Reading mutations in a minibinder

The target is a polymer-forming cytoskeletal protein from Caudoviricetes.

Target sequence: MTSIDSYVQEAGTIDDNVNVVDGGSLVLGGMITGTLVVHQGGNATVNGMVSHLHVLSGGSAELAGTCTGTVTNEGNLRVVGVVSGSLTTAEGAHTSIAAGAIVDGRRH

Starting binder, 90 residues: NKEEEEFIKELIEIVLLMEKGMFETQGLNPKQRRFFAKEVVRLALYPDKVSVDEVVKKVAKETGLSKKTVRRQVEGMKKAAVKIIKKMLQ

Structure prediction before any mutation:
């Protein structure tokens, strides 16, 4: 399990689940083969690929690349790229979907 | 037929979108990006005739990326593309 608590740019592959915790900021150009979890106070910009994305309450993420599995949003999420699995937004959470994004097999 | 051609064109555009950020990080030019996308679509549509190993070799040669990097990217993109194809055909 990998935890990020500072500013990290990652262009390679992380063969693990990754947690972006309070104070952490991840810019991912490469790949996370597991689940990316963005905790309260954490921030992630996914330009590459993740298998699953979970944004917790108080977390913030932008998905400009691809999630090959599921996205669960309990915080703040902007989807610009592709969710090939399901996207679920919890009550009180905010998901914005940019024009041209692919979600649920449909271009928005 | 025209319906099949439009379906394949849409899949290529979807793969280009899926990989946009990774392609930018990797510094691929438009010709390399489209070549990569076409190979992924071919693999997703014809898995009995197109092998992952063959695609990885061709894409690595065309892009200059390592085979290890290409393989992970291709495998992820194939998985994503197959799911999207299934939803499009519902």
């Amino acid at each position: 399990m990998t935890s990020i608590d500072s500013y990290v740019q990652e262009a390679g592959t992380i063969d693990d689940n990754v947690n972006v915790v309070d104070g952490g900021s991840l810019v991912l150009g490469g790949m996370i083969t597991g689940t990316l979890v963005v905790h309260q106070g954490g921030n992630a910009t996914v330009n590459g690929m993740v298998s699953h994305l979970h944004v917790l309450s108080g977390g913030s993420a932008e998905l400009a690349g691809t999630c090959t599995g599921t996205v669960t949003n309990e915080g703040n999420l902007r989807v610009v790229g592709v969710v090939s699995g399901s996207l679920t937004t919890a009550e009180g959470a905010h998901t914005s979907i940019a024009a041209g994004a692919i979600v649920d097999g449909r271009r928005h | 037929n025209k319906e099949e051609e439009e379906f394949i064109k849409e899949l290529i555009e979807i793969v280009l979108l899926m990989e946009k950020g990774m392609f930018e990080t990797q510094g691929l030019n438009p010709k390399q990006r489209r070549f990569f996308a076409k190979e992924v679509v071919r693999l997703a549509l014809y898995p009995d005739k197109v092998s992952v190993d063959e695609v990885v070799k061709k894409v690595a040669k065309e892009t200059g990326l390592s085979k290890k990097t290409v393989r992970r990217q291709v495998e992820g993109m194939k998985k994503a593309a197959v799911k999207i194809i299934k939803k499009m055909l519902q």

All structures and binding effects here are predicted from modelled interfaces, not measured.

Suppose the first trial puts F23T into a binder loop. Is that an upgrade for binding? Prediction: yes, an upgrade. F23 has no steady partner, whereas T23 packs against target A11 and hydrogen-bonds to the backbone of target G29. A small polar residue probably lets the loop settle closer. T23 enters the baseline, the best design so far.

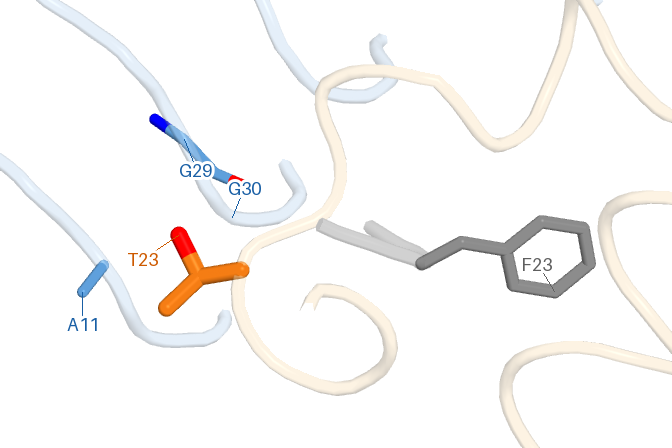
F23T near target A11, G29 and G30, with the old side chain gray, the new one orange and target residues blue. The close-ups each come from a single predicted structure, whose polar contacts are dashed; some don't hold up in repeat predictions, and the text doesn't count them.

Is I84K, in the binder's helix 4, a gain, a loss or neutral? Prediction: a large loss. Binder I84 rests against target S84, but with lysine no reliable pose emerges. A long, charged side chain may fit poorly here.

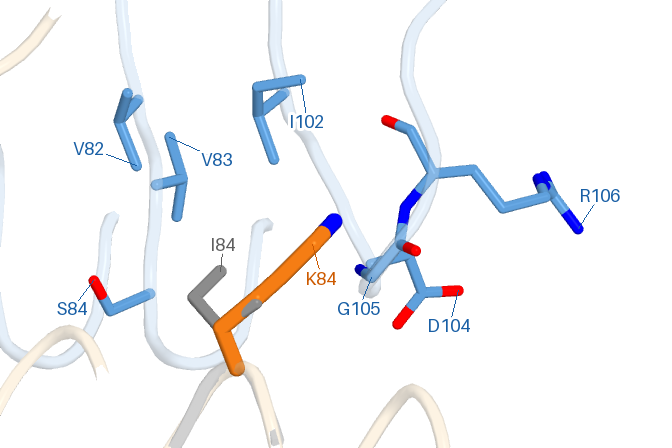
I84K overlaid on the earlier pose, near target V82, S84 and I102.

Does the loop mutation G21A leave binding increased, decreased or unchanged? Prediction: greatly decreased. Binder G21 makes a backbone hydrogen bond with target N47, while the alanine variant has no trustworthy placement. The loop may need glycine's flexibility or its lack of a side chain.

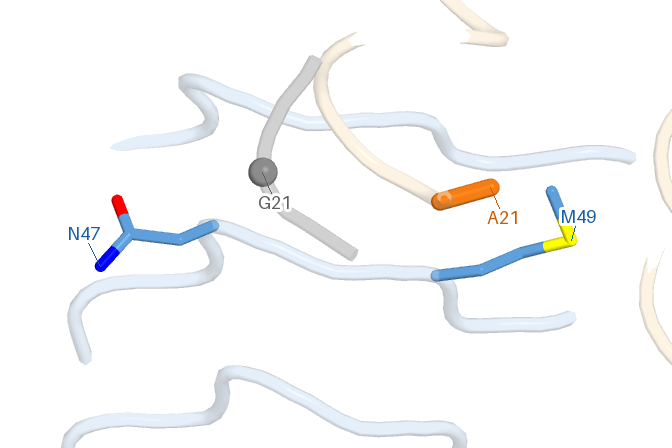
G21A overlaid on the earlier pose, near target N47 and M49.

Does M77L, in helix 4, strengthen, weaken or preserve binding? Prediction: strengthens it greatly. Binder M77 only grazes target M49, but leucine packs against it, and binder M22 gains contact with target M31. The branched side chain plausibly fits this greasy patch better, even though binder K87 loses its salt bridge to target D104. L77 joins the baseline.

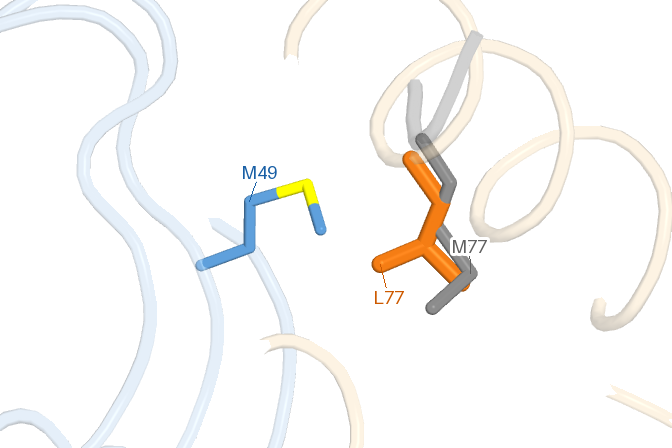
M77L beside target M49.

Relative to that baseline, is I84T a tighter or a looser binder? Prediction: tighter. Packing against target S84 becomes a hydrogen bond. Binder A80 also bonds to that serine through its backbone, and binder K87 regains its salt bridge. Threonine keeps isoleucine's branching but adds a hydroxyl, which seems to suit a serine neighbor. T84 is carried forward.

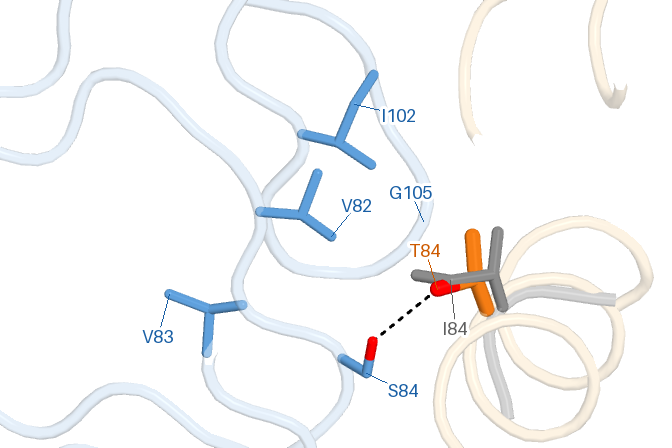
I84T near target V82, S84 and I102.

Would L17K, in helix 1, be an upgrade? Prediction: no, more of a wash. Lysine retains leucine's packing on target G81 and V82 and adds a hydrogen bond to the target's V80 backbone. Its positive charge also approaches target R107, perhaps cancelling the benefit. The baseline keeps L17.

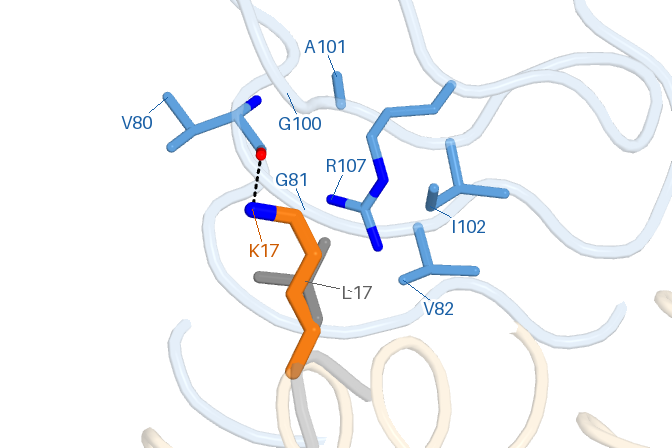
L17K near target V80, G81, V82 and R107.

How would you label L17F: gain, loss or neutral? Prediction: a large loss. The ring keeps leucine's contacts and reaches target I102, but binder M18 leaves target T66, and binder R72 loses its salt bridge to target D15. The rigid bulk may shift the binder's seating.

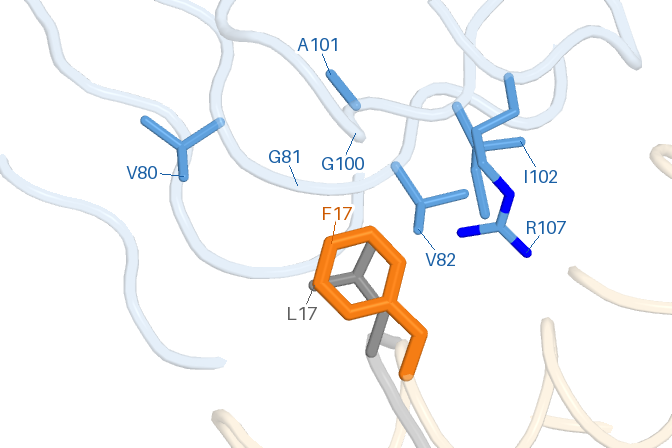
L17F near target G81, V82 and I102.

With K87D in helix 4, is binding increased, decreased or unchanged? Prediction: sharply decreased. Binder K87 hydrogen-bonds to the target's G85 backbone and pairs with target D104. Aspartate makes neither bond and sits against D104, where like charges probably repel.

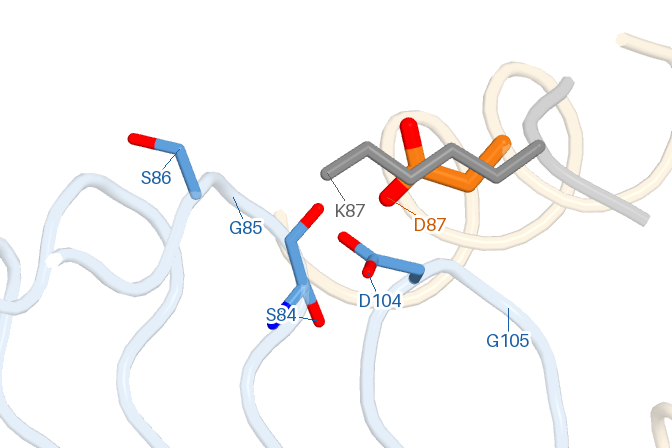
K87D near target G85 and D104.

What is your estimate for the longer acid, K87E? Prediction: it greatly weakens binding. Glutamate finds a hydrogen bond to the target's G105 backbone, but still lies against target D104. Binder A80 and T84 also lose their bonds to target S84. Extra reach apparently cannot make up for the negative charge.

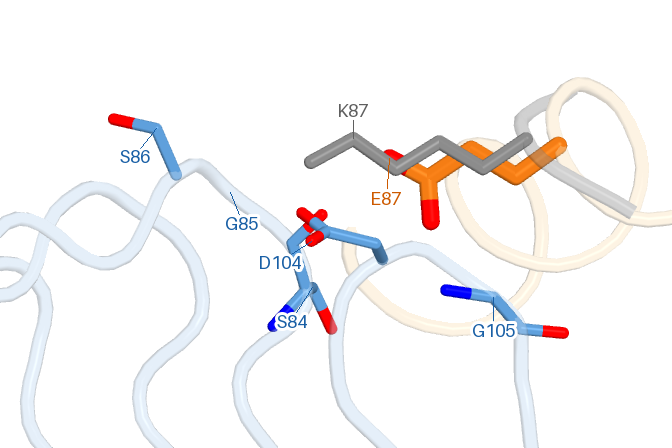
K87E near target S84, D104 and G105.

Is a variant with both L17Q and G21S tighter or looser? Prediction: much looser. Q17 gives up leucine's contact with target G81 but hydrogen-bonds to target G100 and R107, while binder E10 loses its salt bridge to R107. S21 touches target G65, where glycine had been skimming target G29 and N47. Losing glycine may hurt again, but this trial cannot separate the mutations.

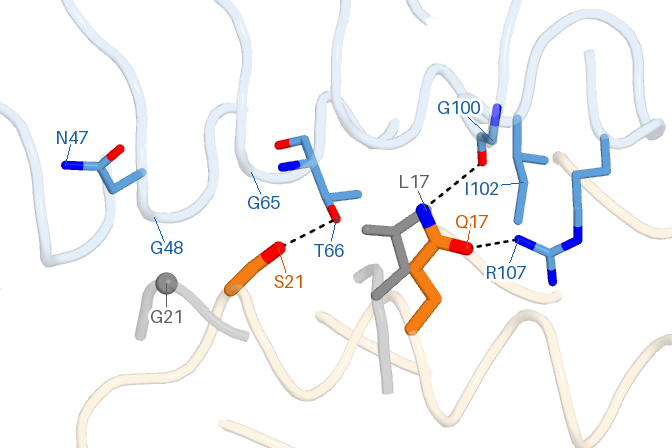
L17Q and G21S near target N47, G65, G100 and R107.

Suppose we try L17N alone. Is that an upgrade? Prediction: no, a steep downgrade. Leucine's packing on target G81 and V82 gives way to faint contact with target V82, G100 and I102. Asparagine is probably too short and polar to cover this patch as leucine or lysine does.

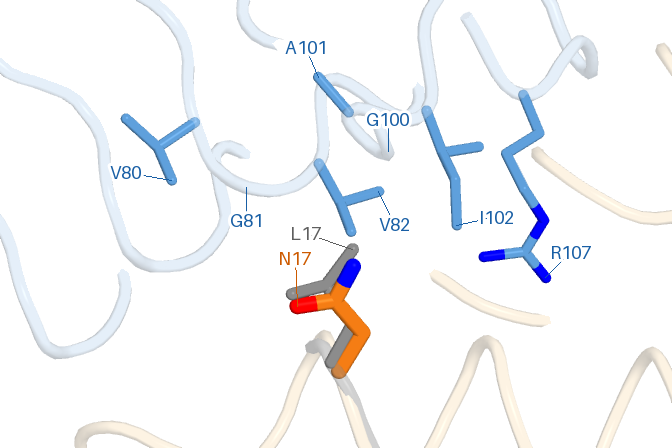
L17N near target V82, G100 and I102.

Is K83H with M88Q, both in helix 4, a gain, a loss or neutral? Prediction: a large loss. H83 trades lysine's hydrogen bond to the target's T68 backbone for bonds to target S84 and D104. Q88 bonds to target G105, where methionine packed. Meanwhile binder A80 leaves target T68, and binder T84 loses its bond to target S84. The helix may be displaced, though neither mutation can be singled out.

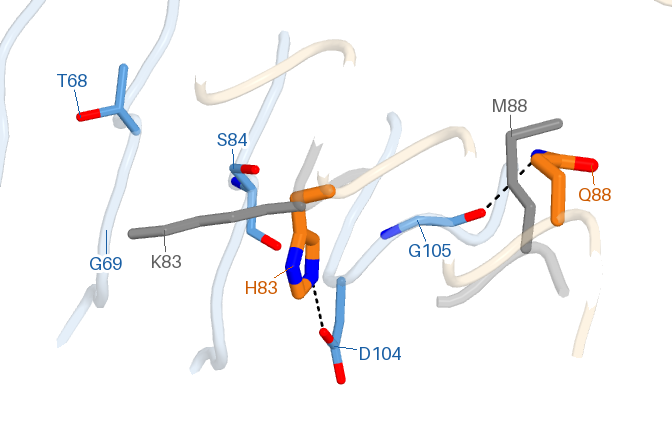
K83H and M88Q near target T68, S84, D104 and G105.

Do R72M and K87E, together in helix 4, increase binding, decrease it or leave it unchanged? Prediction: a large decrease. M72 still touches target T13 but cannot form arginine's salt bridge to target D15. E87 again swaps lysine's bonds for one to target G105. Since K87E does badly alone, the cost of R72M remains unclear.

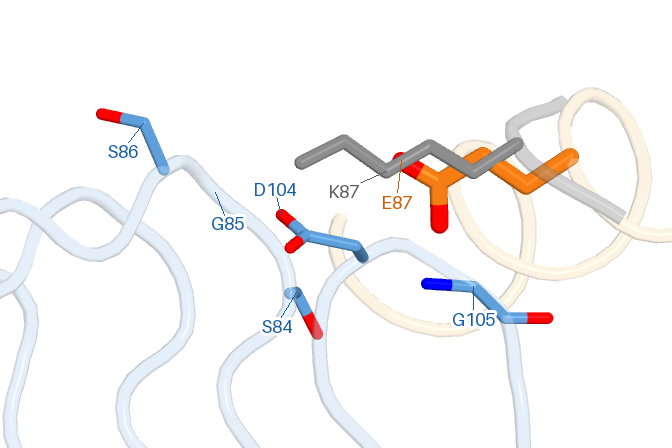
K87E near target G85, D104 and G105.

Would I14E with L17Q, both in helix 1, strengthen, weaken or preserve binding? Prediction: weaken it severely. Binder I14 normally packs on target I102, and binder L17 on target G81 and V82, but this variant yields no dependable pose. Making both positions polar probably deprives that hydrophobic surface of cover; their separate effects are unknown.

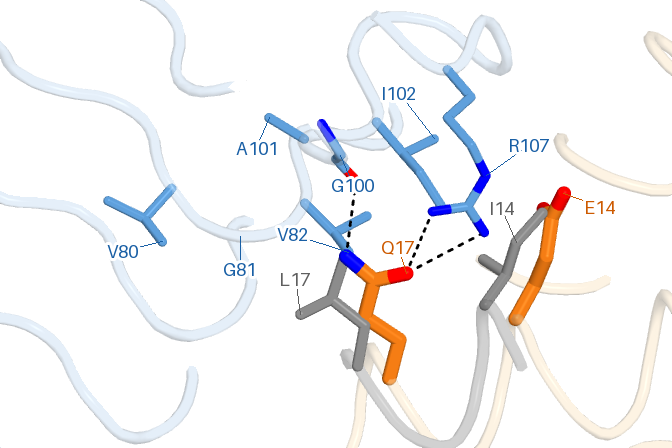
I14E and L17Q near target G81, V82 and I102.

Is E10P in helix 1, combined with K79L in helix 4, tighter or looser than the baseline? Prediction: far looser. Binder E10 pairs with target R107, and binder K79 just brushes target T68; the variant has no convincing pose. Proline removes the charge and can disrupt a helix, making it a plausible but unproven culprit.

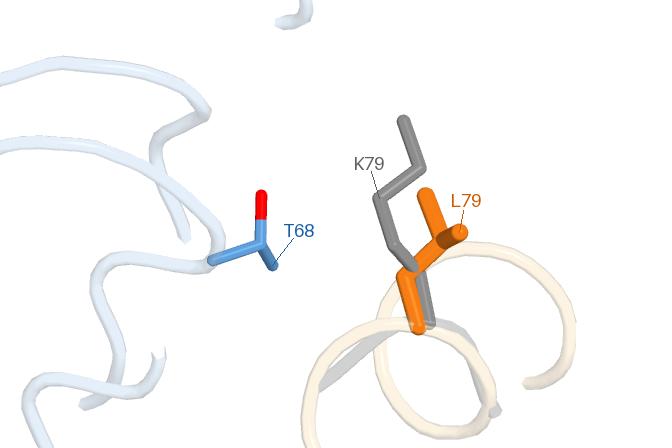
K79L overlaid on the earlier pose, near target T68.

Suppose we swap in K83L. Is that an upgrade? Prediction: no, about even. Leucine keeps the packing on target S84 but drops lysine's hydrogen bond to target T68. Binder T23 regains contact with target A11 and G29, while binder R72 loses target T13 and D15. These shifts may balance, and the bond to T68 appears dispensable. The baseline stands.

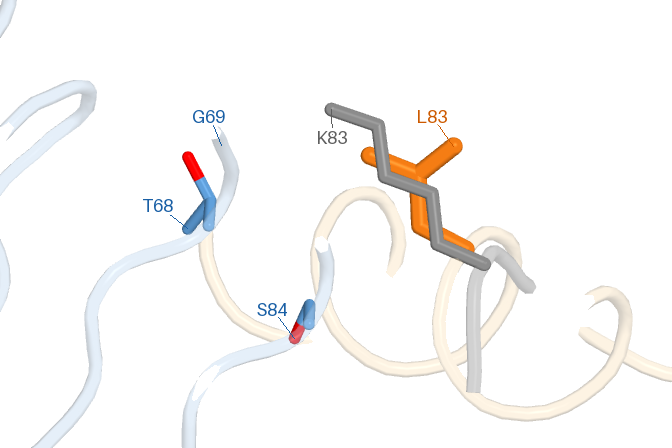
K83L near target T68 and S84.

How would you label L17K together with K83N: gain, loss or neutral? Prediction: a gain. K17 keeps leucine's packing, extends it to target I102 and hydrogen-bonds to the target's V80 and G100 backbones. N83 preserves lysine's contacts with target T68 and S84, and binder I14 gains target V82. L17K alone is neutral, so the benefit may come from K83N or from the pairing. Both enter the baseline.

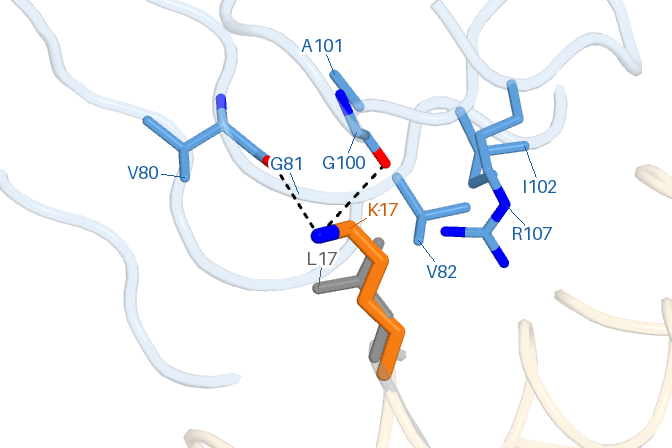
L17K near target V80, V82, G100 and I102.

The best design overall therefore carries L17K, F23T, M77L, K83N and I84T. It has a confidently modelled interface and is predicted to bind far better than the starting binder.

Final binder: NKEEEEFIKELIEIVLKMEKGMTETQGLNPKQRRFFAKEVVRLALYPDKVSVDEVVKKVAKETGLSKKTVRRQVEGLKKAAVNTIKKMLQ

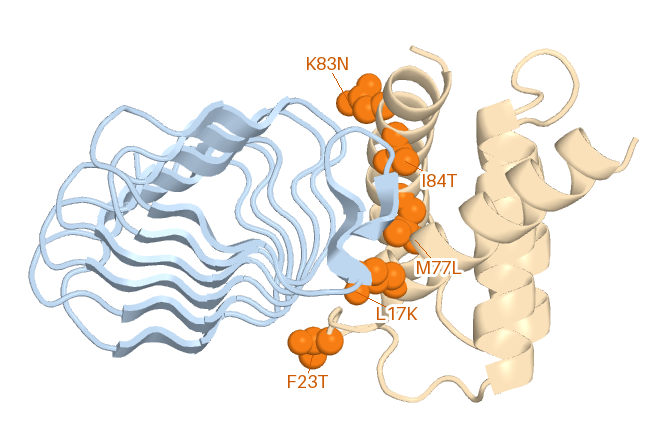
The final complex, with the target pale blue, the binder pale orange and the side chains that differ from the start as orange spheres.

What, then, does this target want? In helix 1, the predictions favor covering target V82 and I102 with binder I14, M18 and a leucine or lysine at 17, while E10 pairs with target R107. In the loop, they favor glycine at 21 and threonine at 23, against the target's G29 backbone. Binder M22 and L77 supply hydrophobic packing on target M49.

Along helix 4, the predictions favor small A80 against target T68, threonine at 84 bonding to target S84, and lysine at 87 near target D104, although that salt bridge is absent from the final model. Position 83 accepts lysine or leucine, or asparagine alongside K17.

They disfavor acids at binder position 87, lysine at 84, phenylalanine or asparagine at 17, and replacing G21. Proline at 10 and an acid at 14 also look risky, though each appears only alongside another mutation.